Scientist: The target is the nickel-type superoxide dismutase maturation protease from a Chloroflexota bacterium.

Target sequence: MPGRRWRFAAFPMRIHGSSMLPLLPEGALVLAVPVSARTVLRVGDVVAARRPDRPQVELIKRISEIRAPGTYYLLGDNPLESTDSRHFGVVTQEHMTARVRWRYWPFPPRALS

Starting nanobody, numbered sequentially rather than by an antibody scheme: QVKLQESGGGLVQPGGSLRLSCASSVPISIFNAVGWYRQAPGKQRELVAGILAGDFIIYADSVKGRFTISRDDAKNTVFLQMNSLTTEDTAVYYCNALIDTETESGLYWGQGTQVTVSS

Co-folded model of the target and the binder:
Amino acid sequence: MPGRRWRFAAFPMRIHGSSMLPLLPEGALVLAVPVSARTVLRVGDVVAARRPDRPQVELIKRISEIRAPGTYYLLGDNPLESTDSRHFGVVTQEHMTARVRWRYWPFPPRALS
Amino acid sequence: QVKLQESGGGLVQPGGSLRLSCASSVPISIFNAVGWYRQAPGKQRELVAGILAGDFIIYADSVKGRFTISRDDAKNTVFLQMNSLTTEDTAVYYCNALIDTETESGLYWGQGTQVTVSS
């Protein structure tokens, strides 16, 4: 039997910046799913999050550590070009907007966790 | 098990048209993404066109305005209409599908169909 239809609406995003190199270069096309208060996030997940000290800024980072329930330490995959939790501290669940699941471009397409 | 089979490739003159088909062994409504990639000799495989999240359509810049991706759910088939072909479009064209559900995750490729644009 074929697998079930995806339960949450996935949506495409374009990646900007270099903080997630080498995996996600500028212009990379990814598929993401929204994060809600009920979403379980794990170490290794790539997420879109609002920066807690500048909520108008949204960034893409990887969860490196869960420091308390719903409290995440975010790092870019490219530490030399990343502004992340080393600079602004932990990020709580309320600031998480999406979980980035797949890179569709550039080749090869692959899972991000 | 997902199987994808391309057809419709062949030899065509510059300025001509071809329509590629990708038949799926499962309903294409279950795919989070379907699309077409191509690989010319000596080059990396590149995205040509995709339908993401059921209805978001993207094209490579090099094919915009000339190629049209579409799907027919009743036929379990994805299409690529290729118009105004040039020699730069010569490549093996691959169908690709992605499933990411609660119980299944997978990336599937067809075997490819050759498109050759030559006078």
């Amino acid at each position: 039997m074929p697998g079930r239809r995806w339960r949450f609406a996935a949506f495409p995003m374009r990646i900007h910046g270099s903080s997630m190199l080498p995996l996600l270069p500028e212009g990379a096309l990814v598929l993401a799913v929204p994060v809600s208060a009920r979403t379980v996030l794990r170490v290794g997940d790539v997420v879109a999050a609002r920066r807690p000290d500048r909520p108008q800024v949204e960034l893409i980072k990887r969860i490196s550590e869960i420091r308390a329930p719903g409290t995440y330490y975010l790092l870019g995959d490219n530490p030399l070009e990343s502004t992340d939790s080393r600079h602004f501290g932990v990020v709580t669940q309320e600031h998480m907007t999406a979980r980035v699941r797949w890179r569709y471009w550039p080749f090869p397409p692959r899972a991000l966790s | 098990q997902v199987k994808l089979q391309e057809s419709g490739g062949g030899l065509v003159q510059p300025g001509g048209s071809l329509r590629l088909s990708c038949a799926s062994s499962v309903p294409i409504s279950i795919f989070n993404a379907v699309g077409w990639y191509r690989q010319a000799p000596g080059k990396q495989r590149e995205l040509v066109a995709g339908i993401l999240a059921g209805d978001f359509i993207i094209y490579a810049d090099s094919v915009k305005g000339r190629f049209t991706i579409s799907r027919d759910d009743a036929k379990n088939t994805v299409f690529l209409q290729m118009n105004s072909l040039t020699t730069e479009d010569t490549a093996v064209y691959y169908c690709n599908a992605l499933i990411d559900t609660e119980t299944e995750s997978g990336l599937y490729w067809g075997q490819g169909t050759q498109v050759t644009v030559s006078s």

All structures and binding effects here are computed, and none has been measured.

What does T103R do in the binder's CDR3?

Colleague: The threonine has no lasting contact with the target, and predicted affinity is essentially unchanged. Arginine finds no partner either, so the starting sequence remains the working design.

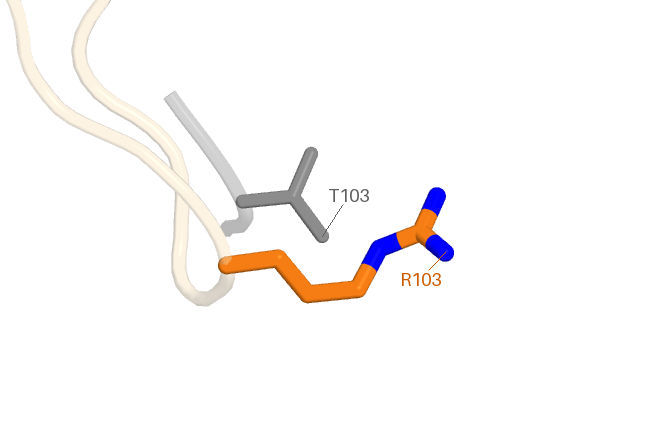
T103R, with the old side chain gray and the new one orange; target residues, blue in close-ups, are too distant to appear. Throughout, dashed lines are the polar contacts of just the one model drawn; the discussion ignores those that don't recur across predictions.

Scientist: And T101D, in the same loop?

Colleague: The threonine grazes target W6. Replacing it is expected to reduce affinity, so it stays. Aspartate loses that touch, though so faint a contact hardly explains the drop.

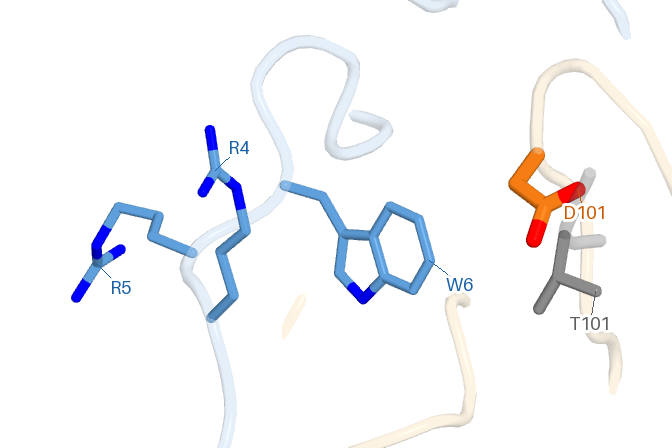
T101D beside target R4, R5 and W6.

Scientist: What about S29N/D100N/S105A?

Colleague: Binder D100 rests against target R101 and W102, forming a salt bridge with the first and a hydrogen bond with the second. Binder S105 brushes W102, and S29 has no stable partner. The variant is predicted to bind more weakly and is dropped. N100 only skims target R5, W6 and W102, while N29 and A105 engage nothing. Losing the charge pair is a likely cause, though this trial doesn't isolate it.

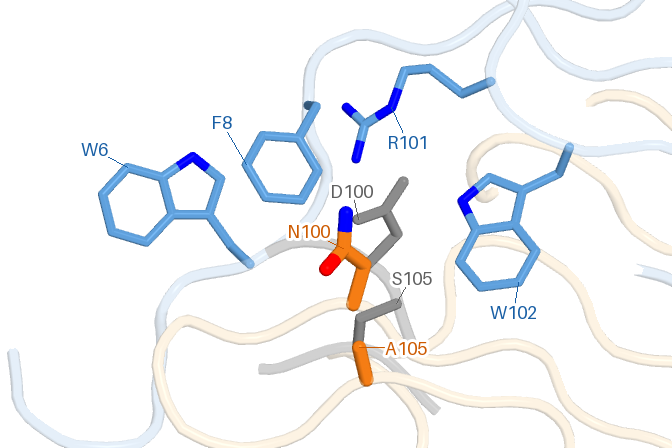
D100N and S105A with target W6, F8, R101 and W102.

Scientist: How does I30R/L98I/T103R fare?

Colleague: Binder I30 lightly touches target P2, L98 sits against target W102, and T103 is free. Predicted affinity is higher, and this becomes the working design. Neither arginine makes a lasting contact, but I98 reaches both W102 and Y104 on the target. Its branched shape may suit those rings, although the gain belongs to the combination.

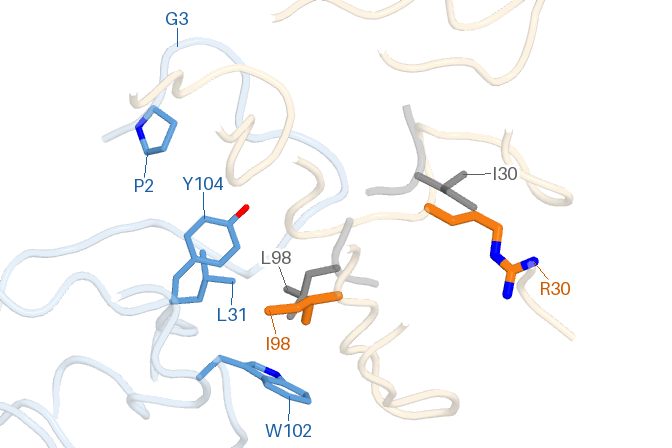
L98I and I30R with target P2, L31, W102 and Y104.

Scientist: From there, what does I58S/L107F do?

Colleague: Binder I58 lies against target L29, and L107 against target W102 and P109. Predicted affinity is much lower, so neither substitution is kept. S58 only grazes target R14 and L29, the phenylalanine retains leucine's partners, and binder Q44 loses target F107. Reduced packing at 58 or extra bulk at 107 could be responsible.

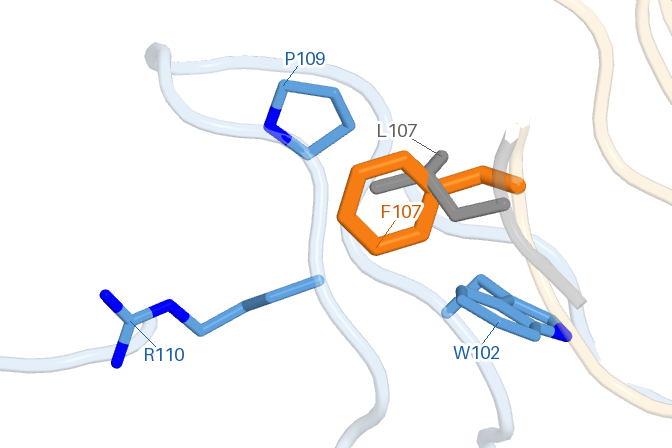
L107F with target W102, P109 and R110.

Scientist: What about A53P in CDR2?

Colleague: The alanine skims target F8, A10, F11 and P12. The variant is predicted to bind about as tightly and isn't adopted. Proline nestles against target A10, F11, P12 and L31, but that closer fit brings no evident benefit alone.

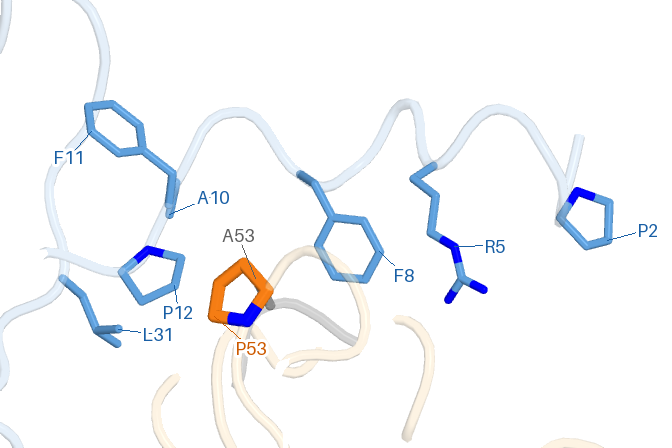
A53P among target F8, A10, F11, P12 and L31.

Scientist: And L52K/D100E?

Colleague: Binder L52 sits among target L29, L31 and Y104, while D100 bonds to target R101 and W102. The pair is expected to reduce affinity sharply and is discarded. No reliable bound arrangement emerges, so new contacts are unknown. Lysine may bury a charge in a greasy patch, and the longer glutamate may also fit poorly.

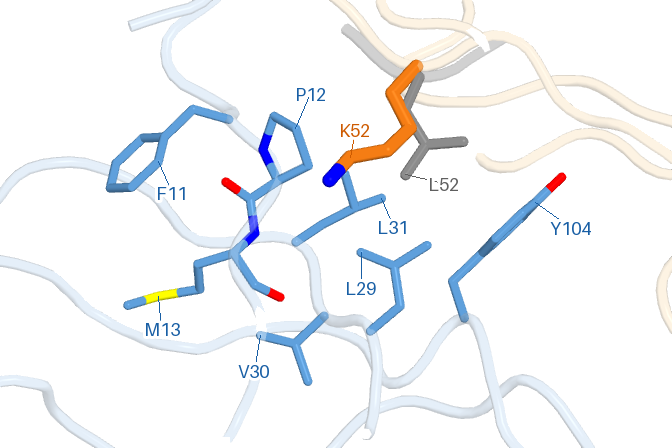
L52K overlaid on the earlier design's pose, near target P12, L29, L31 and Y104.

Scientist: What happens with L52R/D55H?

Colleague: L52 occupies that same patch, and binder D55 has no regular partner. Predicted affinity is again far lower, leaving the working design as it was. This variant can't be placed with confidence either. Both pairs put a positive charge at 52, which suggests, without proving, that the patch tolerates it badly.

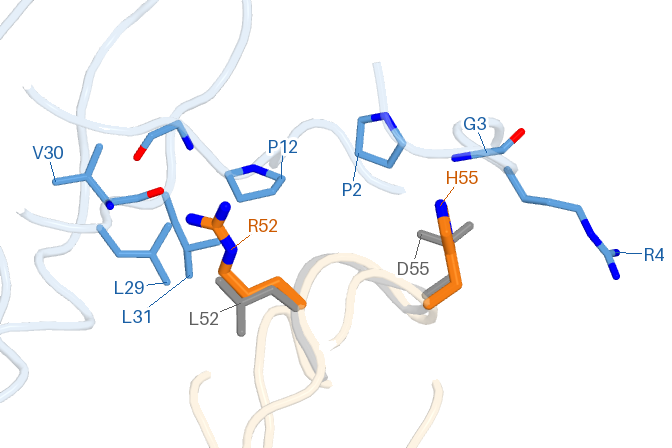
L52R and D55H overlaid on the earlier design's pose, with target R4, P12, L29 and L31.

Scientist: How about N96S/S105W?

Colleague: Binder N96 brushes target Y104 and P109, and S105 brushes target W102. Little change in affinity is expected, and the pair is left out. S96 loses contact, the new tryptophan leans on target W102 and A111, and binder I98 gains target L31. The gains and losses may cancel, or simply matter little.

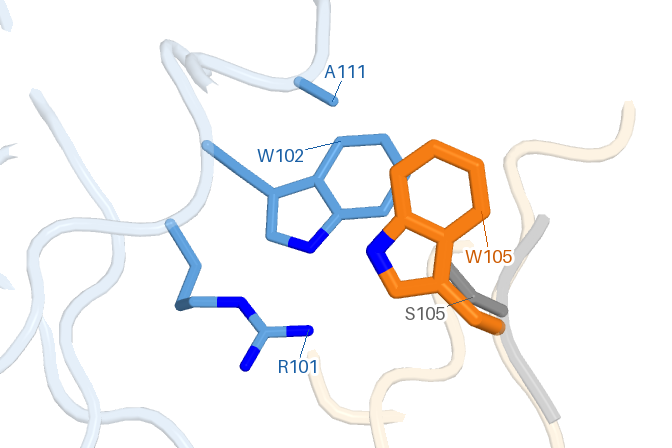
S105W with target R101, W102 and A111.

Scientist: What does F31Y/V34R/L52I give?

Colleague: Binder F31 has no stable contact, V34 grazes target Y104, and L52 meets target L29, L31 and Y104. This variant is predicted to bind more weakly and is set aside. Contacts at 31 and 34 stay similar, but I52 switches to target F11 and P12, and binder A53 settles against target A10. Leaving leucine's patch may be costly, as may accommodating arginine at 34.

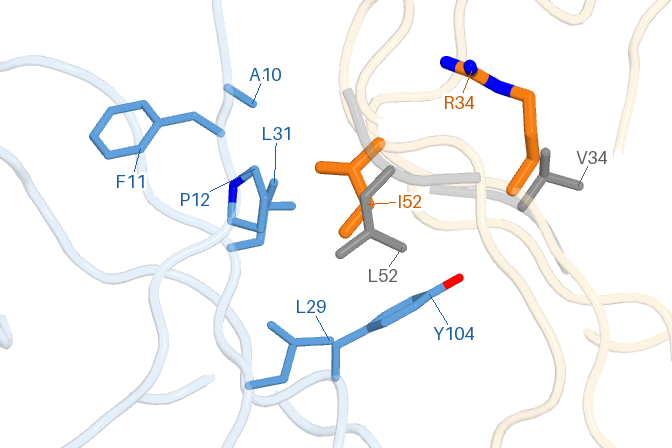
L52I and V34R with target F11, P12, L29, L31 and Y104.

Scientist: And A53P/I58E?

Colleague: Binder A53 lightly touches target F8 and A10 through P12, while I58 rests on target L29. The pair is expected to enhance affinity and joins the working design. Proline fits as before, and E58 keeps L29 while forming a salt bridge with target R14. Binder E46 gains target W105, and L52 loses target L31. Since A53P alone was neutral, glutamate makes the difference, at least alongside proline, probably through the new charge pair.

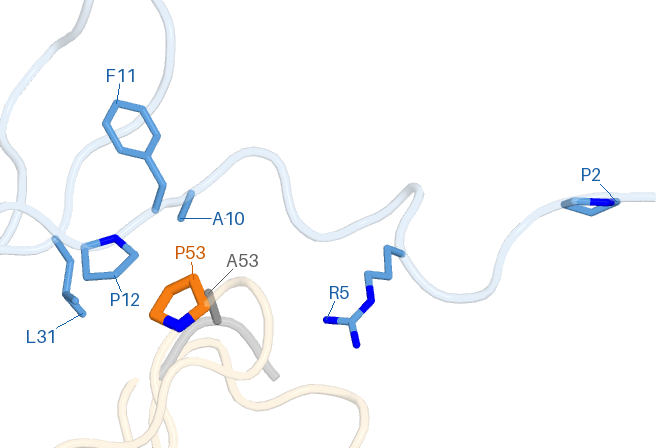
A53P with target A10, F11, P12 and L31.

Scientist: What comes of N32V/I99L/L107M?

Colleague: Binder N32 grazes target A10, I99 grazes target W102, and L107 lies against W102 and P109. Predicted affinity holds about level, so the working design stands. V32 skims target L31, and the other two keep their partners. Binder L52 regains L31, but Y37 and E46 lose their packing against target Y104 and W105, respectively, perhaps an even trade.

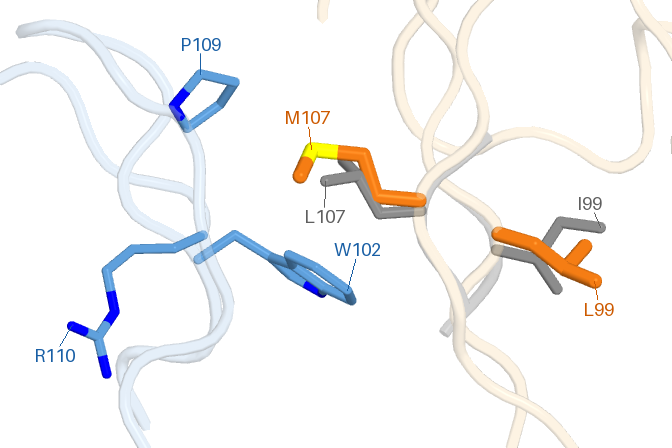
L107M and I99L with target W102, P109 and R110.

Scientist: What about V34G alone?

Colleague: The valine just reaches target Y104. Predicted affinity is lower, so valine stays. Glycine skims target W6 and Y104, and binder I98 gains target L31, which doesn't explain the decline. Valine may help support the nanobody's own fold.

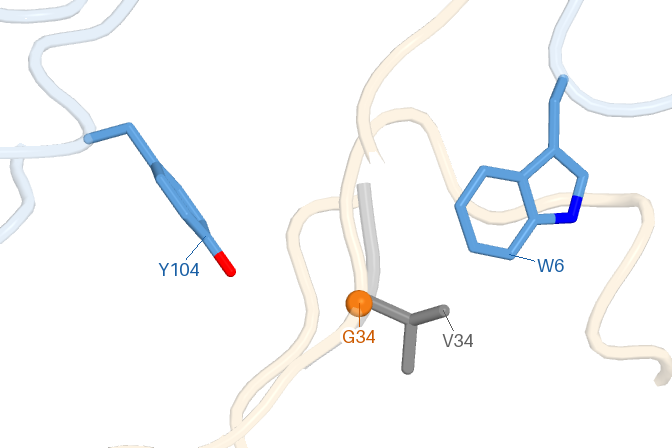
V34G near target W6 and Y104.

Scientist: And L52W?

Colleague: The leucine now contacts target P12, L29 and Y104. With tryptophan, the design is predicted to bind far more weakly, and leucine is retained. W52 touches and hydrogen-bonds to Y104 but loses the other two. Binder A33 and Y37 also lose their packing against Y104, and F56 loses P12. The large ring probably pushes its neighbors out of place.

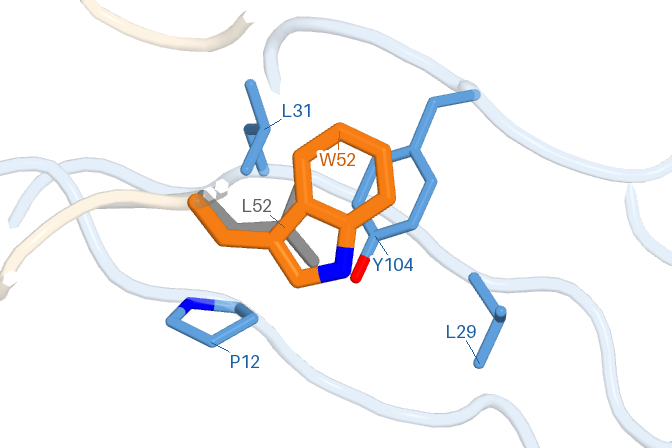
L52W with target P12, L29, L31 and Y104.

Scientist: How does S29R/L52N/L107A turn out?

Colleague: Binder S29 is unengaged, L52 has those same partners, and L107 meets target W102 and P109. These substitutions are expected to reduce affinity greatly, and none is kept. The binder shifts position, with R29 still free. N52 holds target P12 and Y104, hydrogen-bonding to the latter, but loses L29, and A107 keeps only W102. Binder A33 and Y37 lose packing against Y104, and Y37 against P109 too. Removing two leucines plausibly takes away too much hydrophobic support.

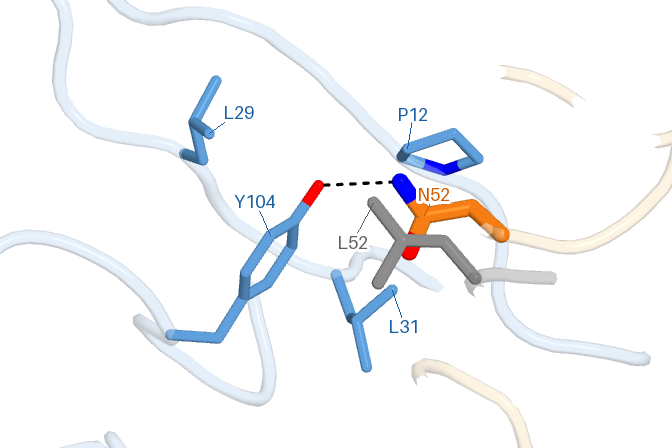
L52N with target P12, L29, L31 and Y104.

Scientist: What does G35S do?

Colleague: This binder glycine only brushes target Y104. Predicted affinity is far lower with serine, so glycine remains. S35 makes no lasting contact, binder A33 and Y37 lose their packing against Y104, and L52 loses target L29. Having no side chain here probably leaves room for the target's tyrosine.

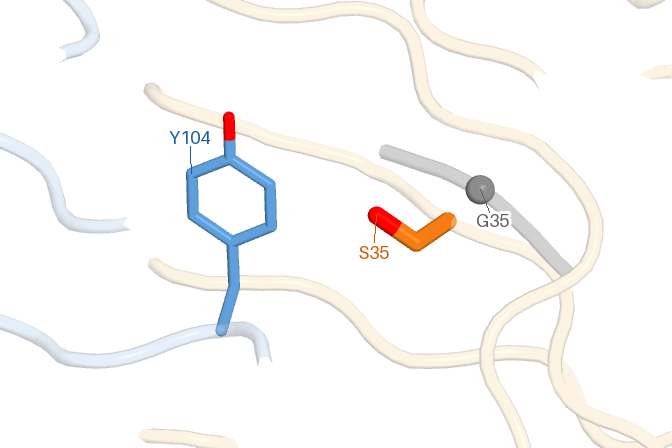
G35S beside target Y104.

Scientist: And G106P?

Colleague: This CDR3 glycine grazes target W102. The variant is predicted to bind much more weakly and is rejected. Proline still grazes W102, and new backbone hydrogen bonds link binder T101 to target R101, and binder E102 to target R99 and R101. However, binder D100 loses its hydrogen bond and packing with W102, and E46 loses target W105. Proline's rigidity may force a less suitable loop shape.

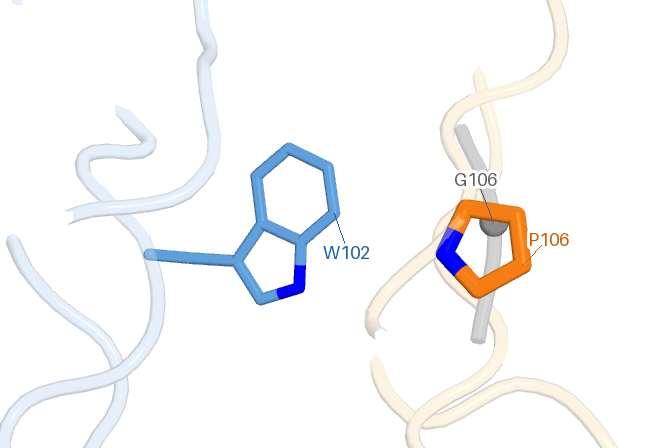
G106P beside target W102.

Scientist: What about N32L in CDR1?

Colleague: The asparagine lightly touches target A10. Leucine is predicted to make the nanobody bind more tightly, and it is kept. It settles against target L31, probably extending the hydrophobic interface. The shorter valine, tried earlier with other substitutions, only skimmed that residue.

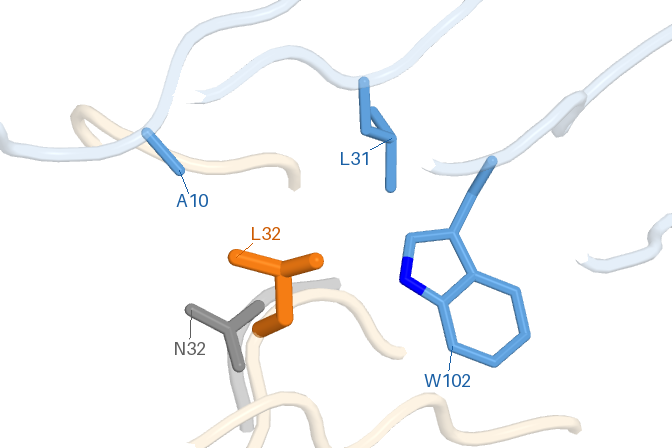
N32L with target A10, L31 and W102.

Scientist: Which design is best overall?

Colleague: The one carrying I30R/N32L/A53P/I58E/L98I/T103R, whose predicted affinity is much higher than the starting nanobody's and whose interface is modelled with confidence.

Its sequence: QVKLQESGGGLVQPGGSLRLSCASSVPISRFLAVGWYRQAPGKQRELVAGILPGDFIEYADSVKGRFTISRDDAKNTVFLQMNSLTTEDTAVYYCNAIIDTERESGLYWGQGTQVTVSS

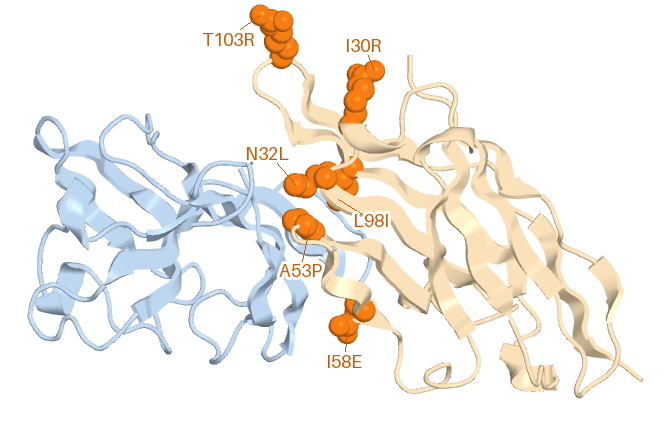
The final complex, with the target pale blue, the binder pale orange and side chains that differ from the start as orange spheres.

Scientist: So what does this target want from a binder?

Colleague: The predictions favor closely fitted hydrophobic side chains around target Y104, supplied by binder A33, Y37, L47, L52 and I98, with Y37 also hydrogen-bonding to its backbone. Leucine fares best of the residues tried at 52, and another at 32 reaches target L31. Binder I98 and L107 cover target W102, while framework R45 and W109 meet target F107. Acidic side chains suit binder positions 58 and 100, opposite target R14 and R101.

The predictions also favor keeping glycine at 35 and 106 and valine at 34. They disfavor tryptophan at 52 and, on evidence from combined substitutions, charged or polar residues there or loss of the charge at 100. An added hydrogen bond is not expected to compensate for disturbed packing around target Y104 or W102.